Antibody design against a BolA family transcriptional regulator

This site on the BolA family transcriptional regulator from Myxococcota mixes acidic and basic side chains with prolines, small nonpolar residues and exposed backbone. An antibody Fv has to cover that patchwork while compensating the polar groups for the water it displaces. All structures and binding outcomes here are computed, and none is measured.

Target sequence: MTPDQIAAKVRAALPDAEVALEDLTGTKDHWKIRVVSTAFAGKSLMARHRLINAALADELKGPIHALTMELHAPDEAR

Starting Fv: VH: QVQLVQSGAEVKKPGASVKVSCKASGYTFTKHYINWVRQAPGQGLEWMGLIVPANGNTNYAQKLQGRVTMTTDTSTSTAYMELRSLRSDDTAVYYCARRSSSTGETYWGQGTLVTVSS VL: DIQMTQSPSSLSASVGDRVTITCKASQNIMTLLGWYQQKPGKAPKRLIYSGSNLLSGVPSRFSGSGSGTEFTLTISNLQPEDFATYYCQQLDSNPRTFGQGTKLEIK

Numbering runs sequentially along each chain and follows no antibody scheme. Binder residues are marked heavy or light, and all others belong to the target. The starting design is the first lead.

Heavy Lys31 to Asn is predicted to bind about as well as the current lead. In CDR-H1, the lysine hydrogen bonds to target Thr38 through its backbone. The asparagine only grazes Pro15, Asp16 and Thr38, while heavy Ser101 gains contact with Ala17, perhaps in compensation. The edit is not kept.

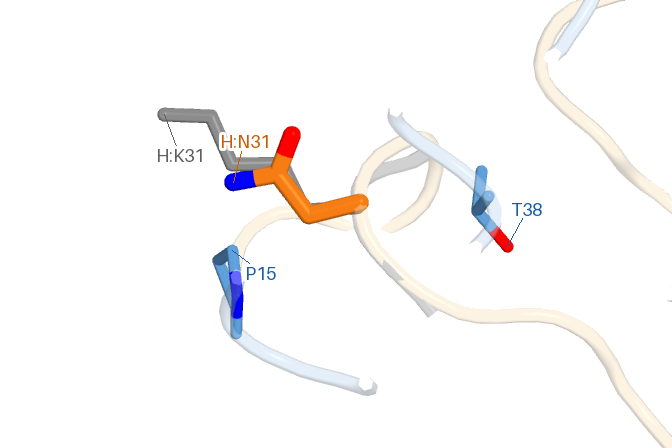
Heavy Lys31 to Asn beside target Pro15 and Thr38, with the old side chain gray, the new one orange and target residues blue. The close-ups each come from a single predicted structure, whose polar contacts are dashed; the description keeps to bonds found in a majority of the models.

For heavy Ser101 to Trp with light Leu32 to Ser, the computed outcome is a large loss of binding. The original CDR-H3 serine hydrogen bonds to the Pro15 backbone, and the CDR-L1 leucine covers Glu18, Val19, Ala20 and Arg34. The mutant has no reliable placement, so added bulk and lost nonpolar cover both remain possible causes.

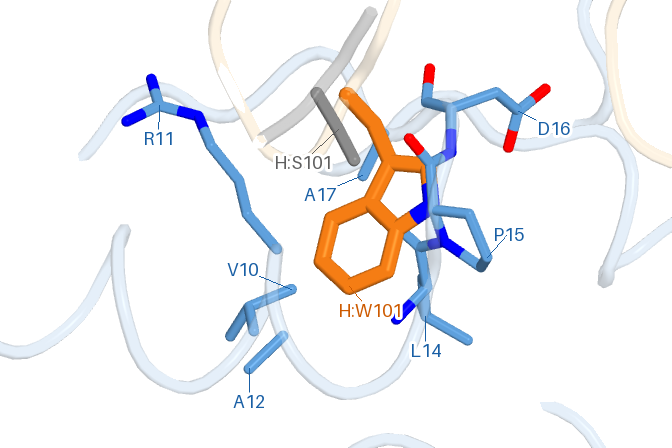
Heavy Ser101 to Trp, overlaid on the earlier pose near target Arg11, Pro15 and Asp16.

With heavy Lys31 to Arg, predicted binding drops sharply. The model cannot settle on a bound arrangement. Arginine keeps the charge and could in principle keep the backbone bond to Thr38, so the contacts do not explain this result.

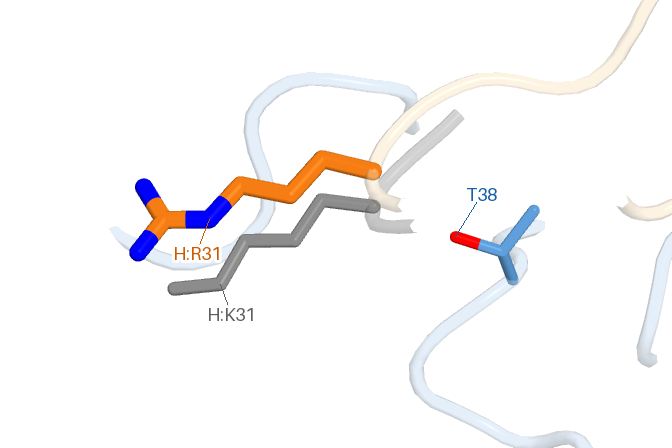
Heavy Lys31 to Arg beside target Thr38.

Heavy Asn57 to Phe pushes modelled binding far down. This CDR-H2 asparagine rests against Asp75 and hydrogen bonds to it. The mutant yields no trustworthy complex, but a phenyl ring cannot donate that bond and is probably a poor neighbour for a carboxylate.

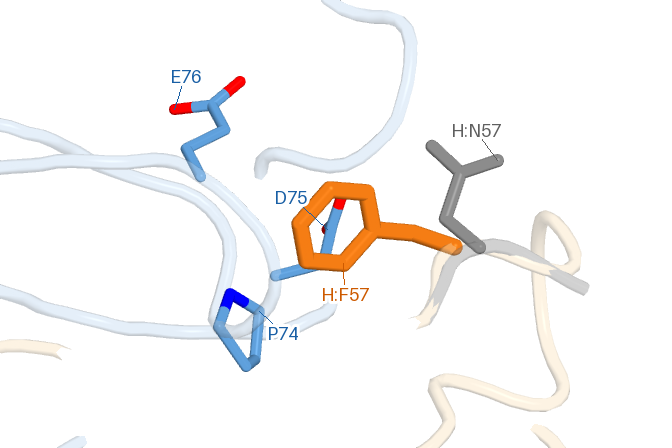
Heavy Asn57 to Phe, overlaid on the earlier pose near target Pro74, Asp75 and Glu76.

The next mutant carries heavy Lys31 to Tyr and heavy Asn59 to Gly. What follows is weaker predicted binding. Tyrosine preserves the backbone bond to Thr38, but glycine gives up the asparagine's packing and hydrogen bond at Asp75. Light Leu32 also loses Val19, and light Asn94 loses Glu76. The missing amide is a plausible cause, though the edits are not separated.

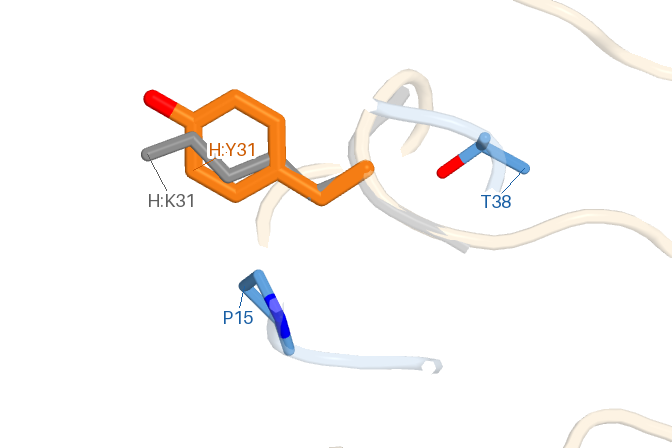
Heavy Lys31 to Tyr beside target Pro15 and Thr38.

Against the current lead, a mutant with heavy His32 to Tyr, heavy Tyr33 to Ser and heavy Ala54 to Lys ranks higher for predicted binding. The new tyrosine lies against Pro15 and Asp16, as the histidine does. The serine keeps Pro74 but gives up Thr38 and a hydrogen bond to Glu18, and the lysine brings a like charge near Lys43. Backbone hydrogen bonds appear between heavy Ser102 and Pro15 and between light Asn28 and Arg78, suggesting that an adjusted fit outweighs those costs. All three edits carry forward.

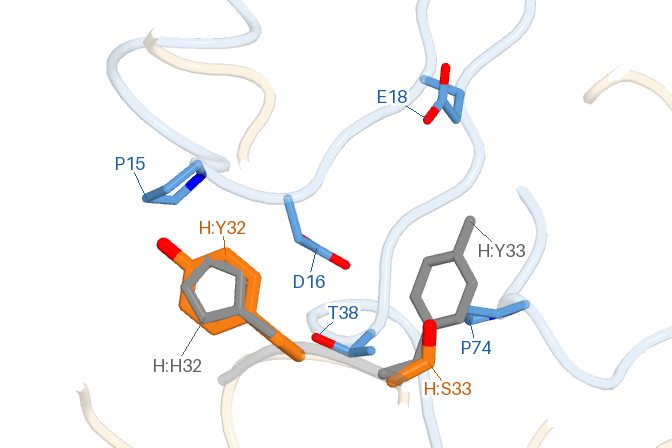
Heavy Tyr33 to Ser and heavy His32 to Tyr among target Pro15, Asp16, Glu18, Thr38 and Pro74.

Heavy Asn57 to Thr is predicted to bind far worse than the current lead. Threonine makes no lasting contact with Asp75, and light Ser93 slips off Arg78. Read alongside the phenylalanine mutant, this suggests that Asp75 needs a donor with the reach of asparagine, and that polarity alone is insufficient.

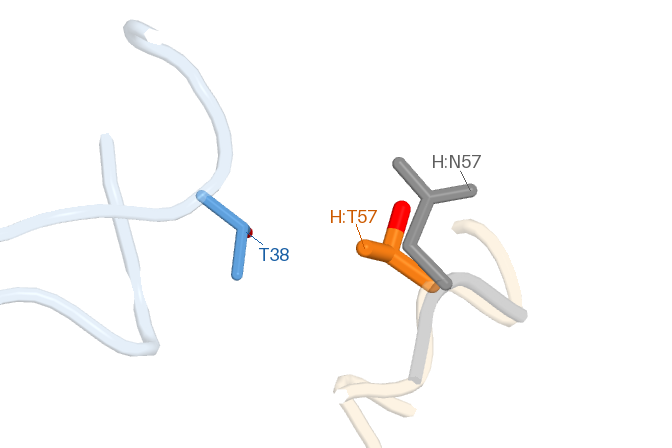
Heavy Asn57 to Thr near target Thr38, with the old binder overlaid on the new pose.

For heavy Val52 to Ile, the computed outcome is essentially no change in binding. Both branched side chains sit against Thr38, Pro74 and Asp75, so the extra carbon seems to fit without finding a new partner. The current lead stands.

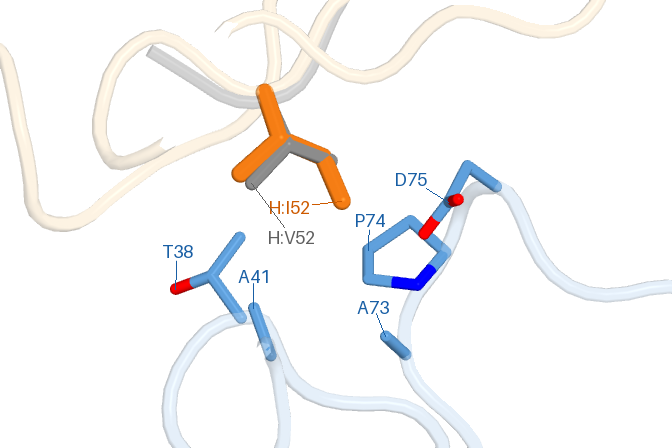
Heavy Val52 to Ile among target Thr38, Ala41, Ala73, Pro74 and Asp75.

With heavy Val52 to Ile plus heavy Arg99 to Gln, predicted binding goes up. Isoleucine keeps the same partners, and the CDR-H3 glutamine only brushes Asp16 and Glu18, like the arginine it replaces. Light Met30 gains Lys32, and light Asn53 hydrogen bonds to Asp4. Since isoleucine alone is neutral, the glutamine probably matters, by itself or in combination, and its effect looks indirect. Both edits carry forward.

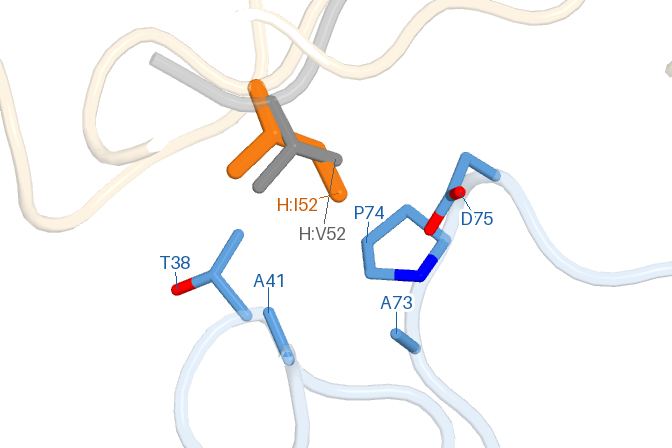
Heavy Val52 to Ile beside target Thr38, Pro74 and Asp75.

Light Leu91 to Arg leaves modelled binding about where it is. In CDR-L3, a marginal touch on Glu18 becomes packing and a salt bridge, and light Arg96 also pairs with that glutamate. However, light Arg46 loses its own bridge to Glu18, and contacts with Val19 and Asp4 lapse. The glutamate appears to trade partners for no net benefit, and the edit is dropped.

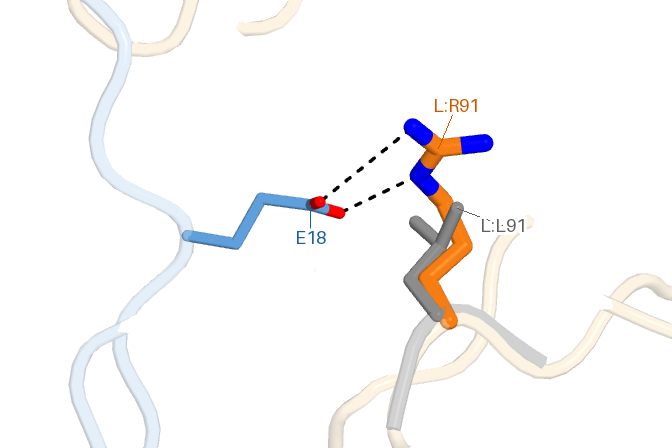
Light Leu91 to Arg beside target Glu18.

The binder now takes heavy Asn57 to Phe, heavy Ser100 to Arg and light Ser50 to Val. Predicted binding is severely impaired. The original residues hydrogen bond to Asp75, Glu18 and Arg11, respectively, and the mutant cannot be placed with confidence. The phenylalanine, already damaging alone, could account for the loss.

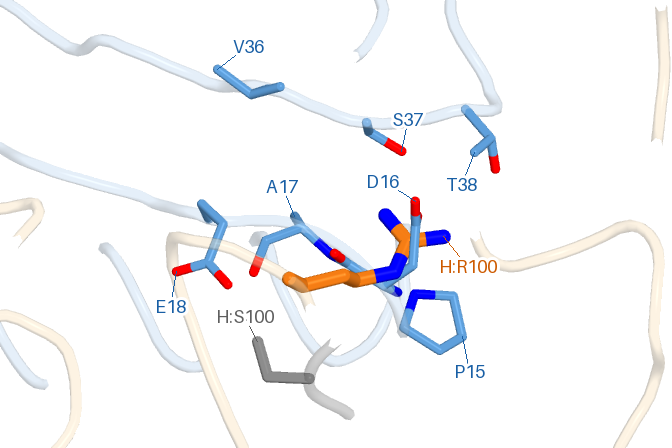
Heavy Ser100 to Arg, overlaid on the earlier pose near target Asp16, Glu18 and Thr38.

Compared with the current lead, heavy Lys31 to Tyr with heavy Ser101 to Ile ranks far lower for computed binding. The backbone bond to Thr38 survives. The serine only skims Arg11 and Pro15 in this lead, and isoleucine likewise skims Pro15 and Asp16. Such small differences leave the drop unexplained.

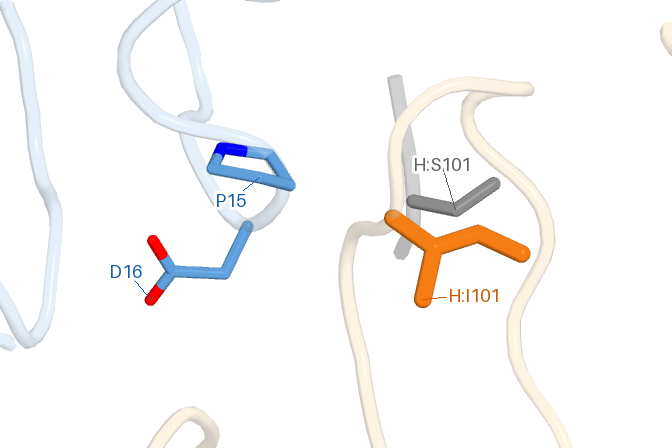
Heavy Ser101 to Ile beside target Pro15 and Asp16.

A mutant with heavy Ser33 to Lys, light Met30 to Leu and light Ser93 to Asn is predicted to bind much worse. In the current lead, the serines touch Pro74 and Arg78, while the flexible methionine spreads over Ala20, Leu21, Glu22, Lys32 and Arg34. No dependable structure emerges. A charge beside Pro74 or a branched residue on the strands might fit poorly, but neither is tested alone.

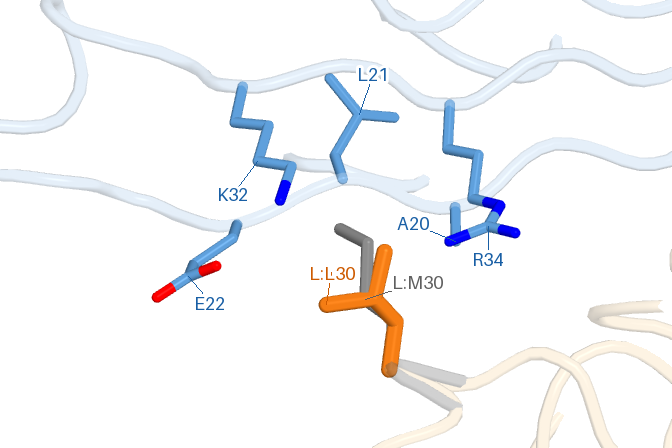
Light Met30 to Leu, overlaid on the earlier pose near target Ala20, Leu21, Glu22, Lys32 and Arg34.

For heavy Tyr32 to Arg, heavy Thr58 to Leu and heavy Ser100 to Arg, the computed outcome is a large loss. The edits replace the ring on Pro15 and Asp16, a faint contact with Asp75 and the serine bonded to Glu18. The new geometry is uncertain, but nearby acids are apparently not enough to make this pair of arginines pay off here.

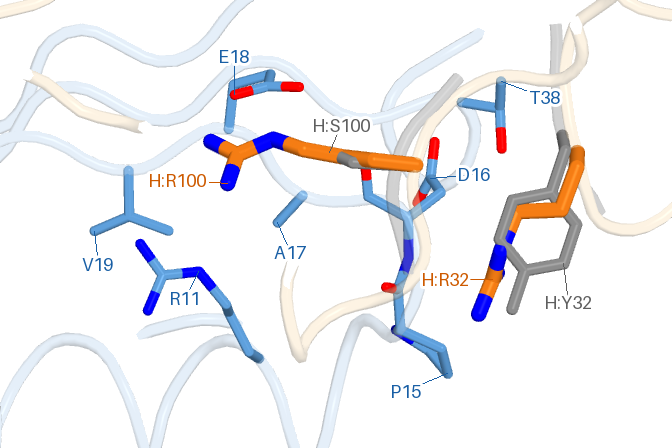
Heavy Ser100 to Arg and heavy Tyr32 to Arg, overlaid on the earlier pose near target Pro15, Asp16 and Glu18.

With heavy Ser33 to Arg, light Asn28 to Glu and light Asn53 to Ala, predicted binding falls steeply. The serine contacts Pro74, the first asparagine's backbone bonds to Arg78, and the second bonds to Asp4. The mutant's contacts are unresolved. A long cation at heavy position 33 again accompanies a loss, though the other edits may contribute.

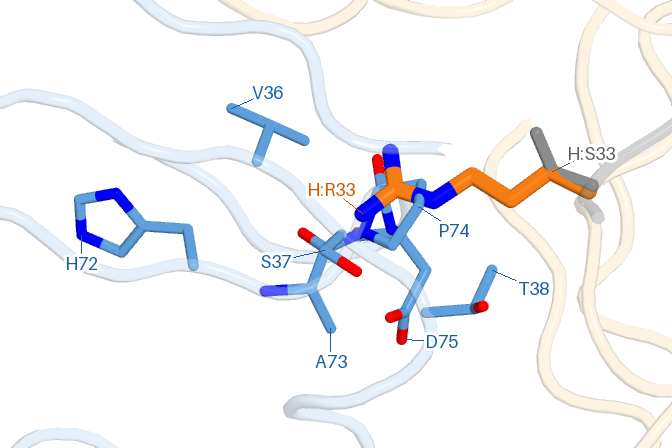
Heavy Ser33 to Arg, overlaid on the earlier pose near target Val36, Thr38 and Pro74.

Light Asp92 to Asn pushes modelled binding upward. The aspartate forms salt bridges with Arg34 and Arg78. The neutral amide gives these up, keeps the backbone bond to Arg34, and adds packing and hydrogen bonding to it. Light Asn94 exchanges its bond to Glu76 for bonds to the backbone of Asp75 and Ala77, while light Asn28 releases Arg78 and light Asn53 releases Asp4. A closer fit of CDR-L3 seems to be worth more than the charge pairing. The edit carries forward.

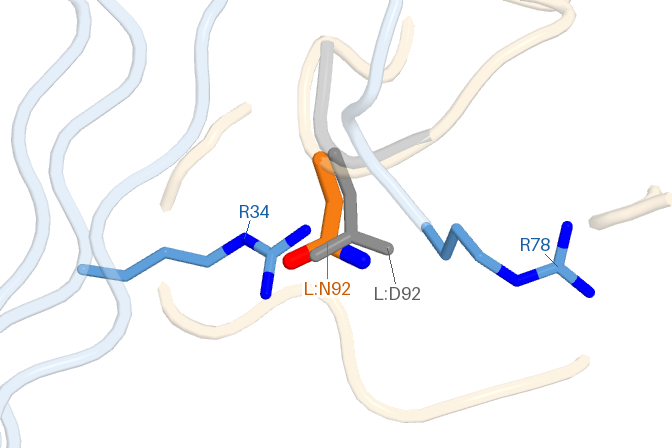
Light Asp92 to Asn beside target Arg34 and Arg78.

The binder is next changed by heavy Tyr32 to His, restoring the starting residue. Predicted binding is greatly weakened. Histidine holds Asp16 but loses Pro15, and packing also lapses between heavy Ser102 and Arg11 and between light Asn92 and Arg34. This isolates the tyrosine's value in the current lead, probably because its larger ring covers the proline better.

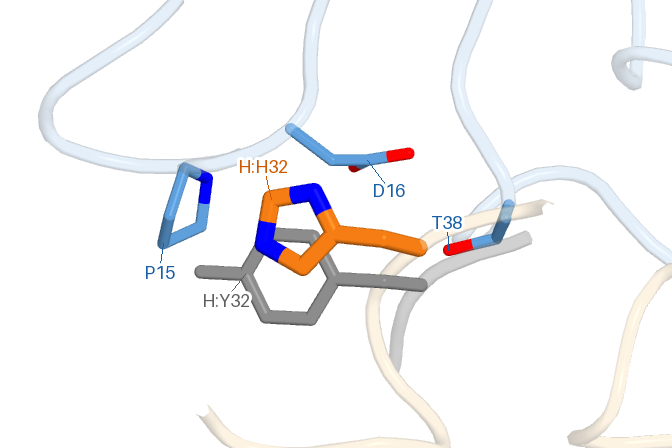
Heavy Tyr32 to His beside target Pro15, Asp16 and Thr38.

Set against the current lead, heavy Ser102 to Gln with heavy Thr106 to Val ranks about equally for predicted binding. Glutamine keeps the contact with Arg11 and the bond to Pro15, which uses only backbone atoms. Heavy position 106 has no steady partner with either residue. Neither edit is kept.

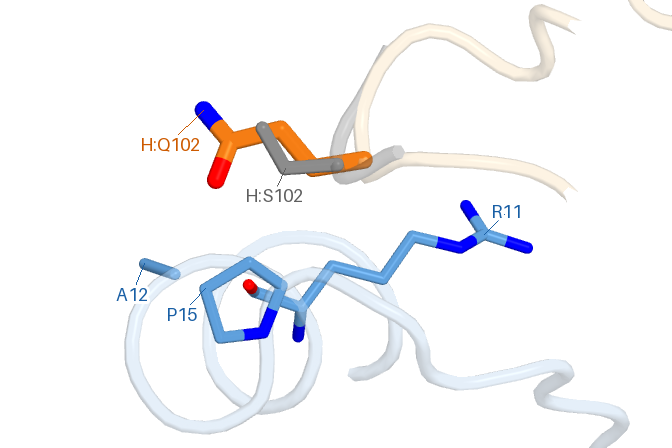
Heavy Ser102 to Gln beside target Arg11, Ala12 and Pro15.

The best design overall carries heavy His32 to Tyr, heavy Tyr33 to Ser, heavy Val52 to Ile, heavy Ala54 to Lys, heavy Arg99 to Gln and light Asp92 to Asn. It is predicted to bind far better than the start, with a confidently modelled interface.

Final Fv: VH: QVQLVQSGAEVKKPGASVKVSCKASGYTFTKYSINWVRQAPGQGLEWMGLIIPKNGNTNYAQKLQGRVTMTTDTSTSTAYMELRSLRSDDTAVYYCARQSSSTGETYWGQGTLVTVSS VL: DIQMTQSPSSLSASVGDRVTITCKASQNIMTLLGWYQQKPGKAPKRLIYSGSNLLSGVPSRFSGSGSGTEFTLTISNLQPEDFATYYCQQLNSNPRTFGQGTKLEIK

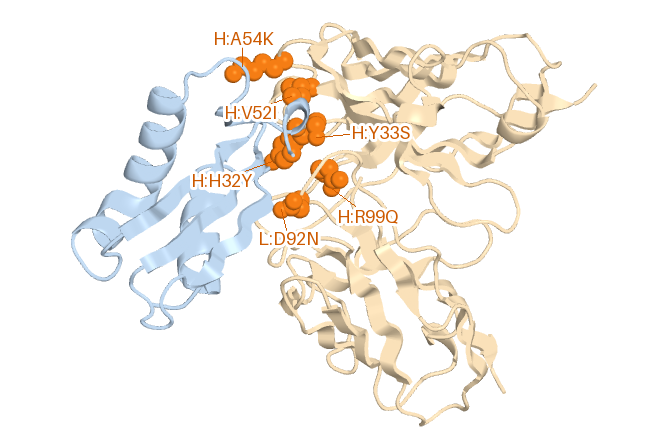
The whole final complex, with the target pale blue, the binder pale orange and side chains that differ from the start as orange spheres.

The predictions favor a binder that covers this target's nonpolar patches and meets its charges largely with neutral hydrogen bonding groups. Single edits give the firmest support to heavy Tyr32 on Pro15 and Asp16, heavy Asn57 on Asp75, and light Asn92 on Arg34. Heavy Gln99 is favored over arginine, at least alongside heavy Ile52.

The modelled contacts also suggest keeping aliphatic residues at heavy Leu50 and heavy Ile52 over Pro74 and Asp75, and at light Met30 and light Leu32 across the strands. Heavy Asn59, heavy Ser102 and light Asn94 engage exposed target backbone, while heavy Ser100 and light Arg46 satisfy Glu18.

The predictions disfavor phenylalanine or threonine at heavy position 57, histidine at heavy 32 and arginine at heavy 31. Long cations at heavy 33 or 100 and bulky nonpolar residues at heavy 101 also look risky, though that evidence comes only from combined edits. Adding a salt bridge does not by itself raise predicted binding here, and shape and well-placed hydrogen bonds appear to count for more.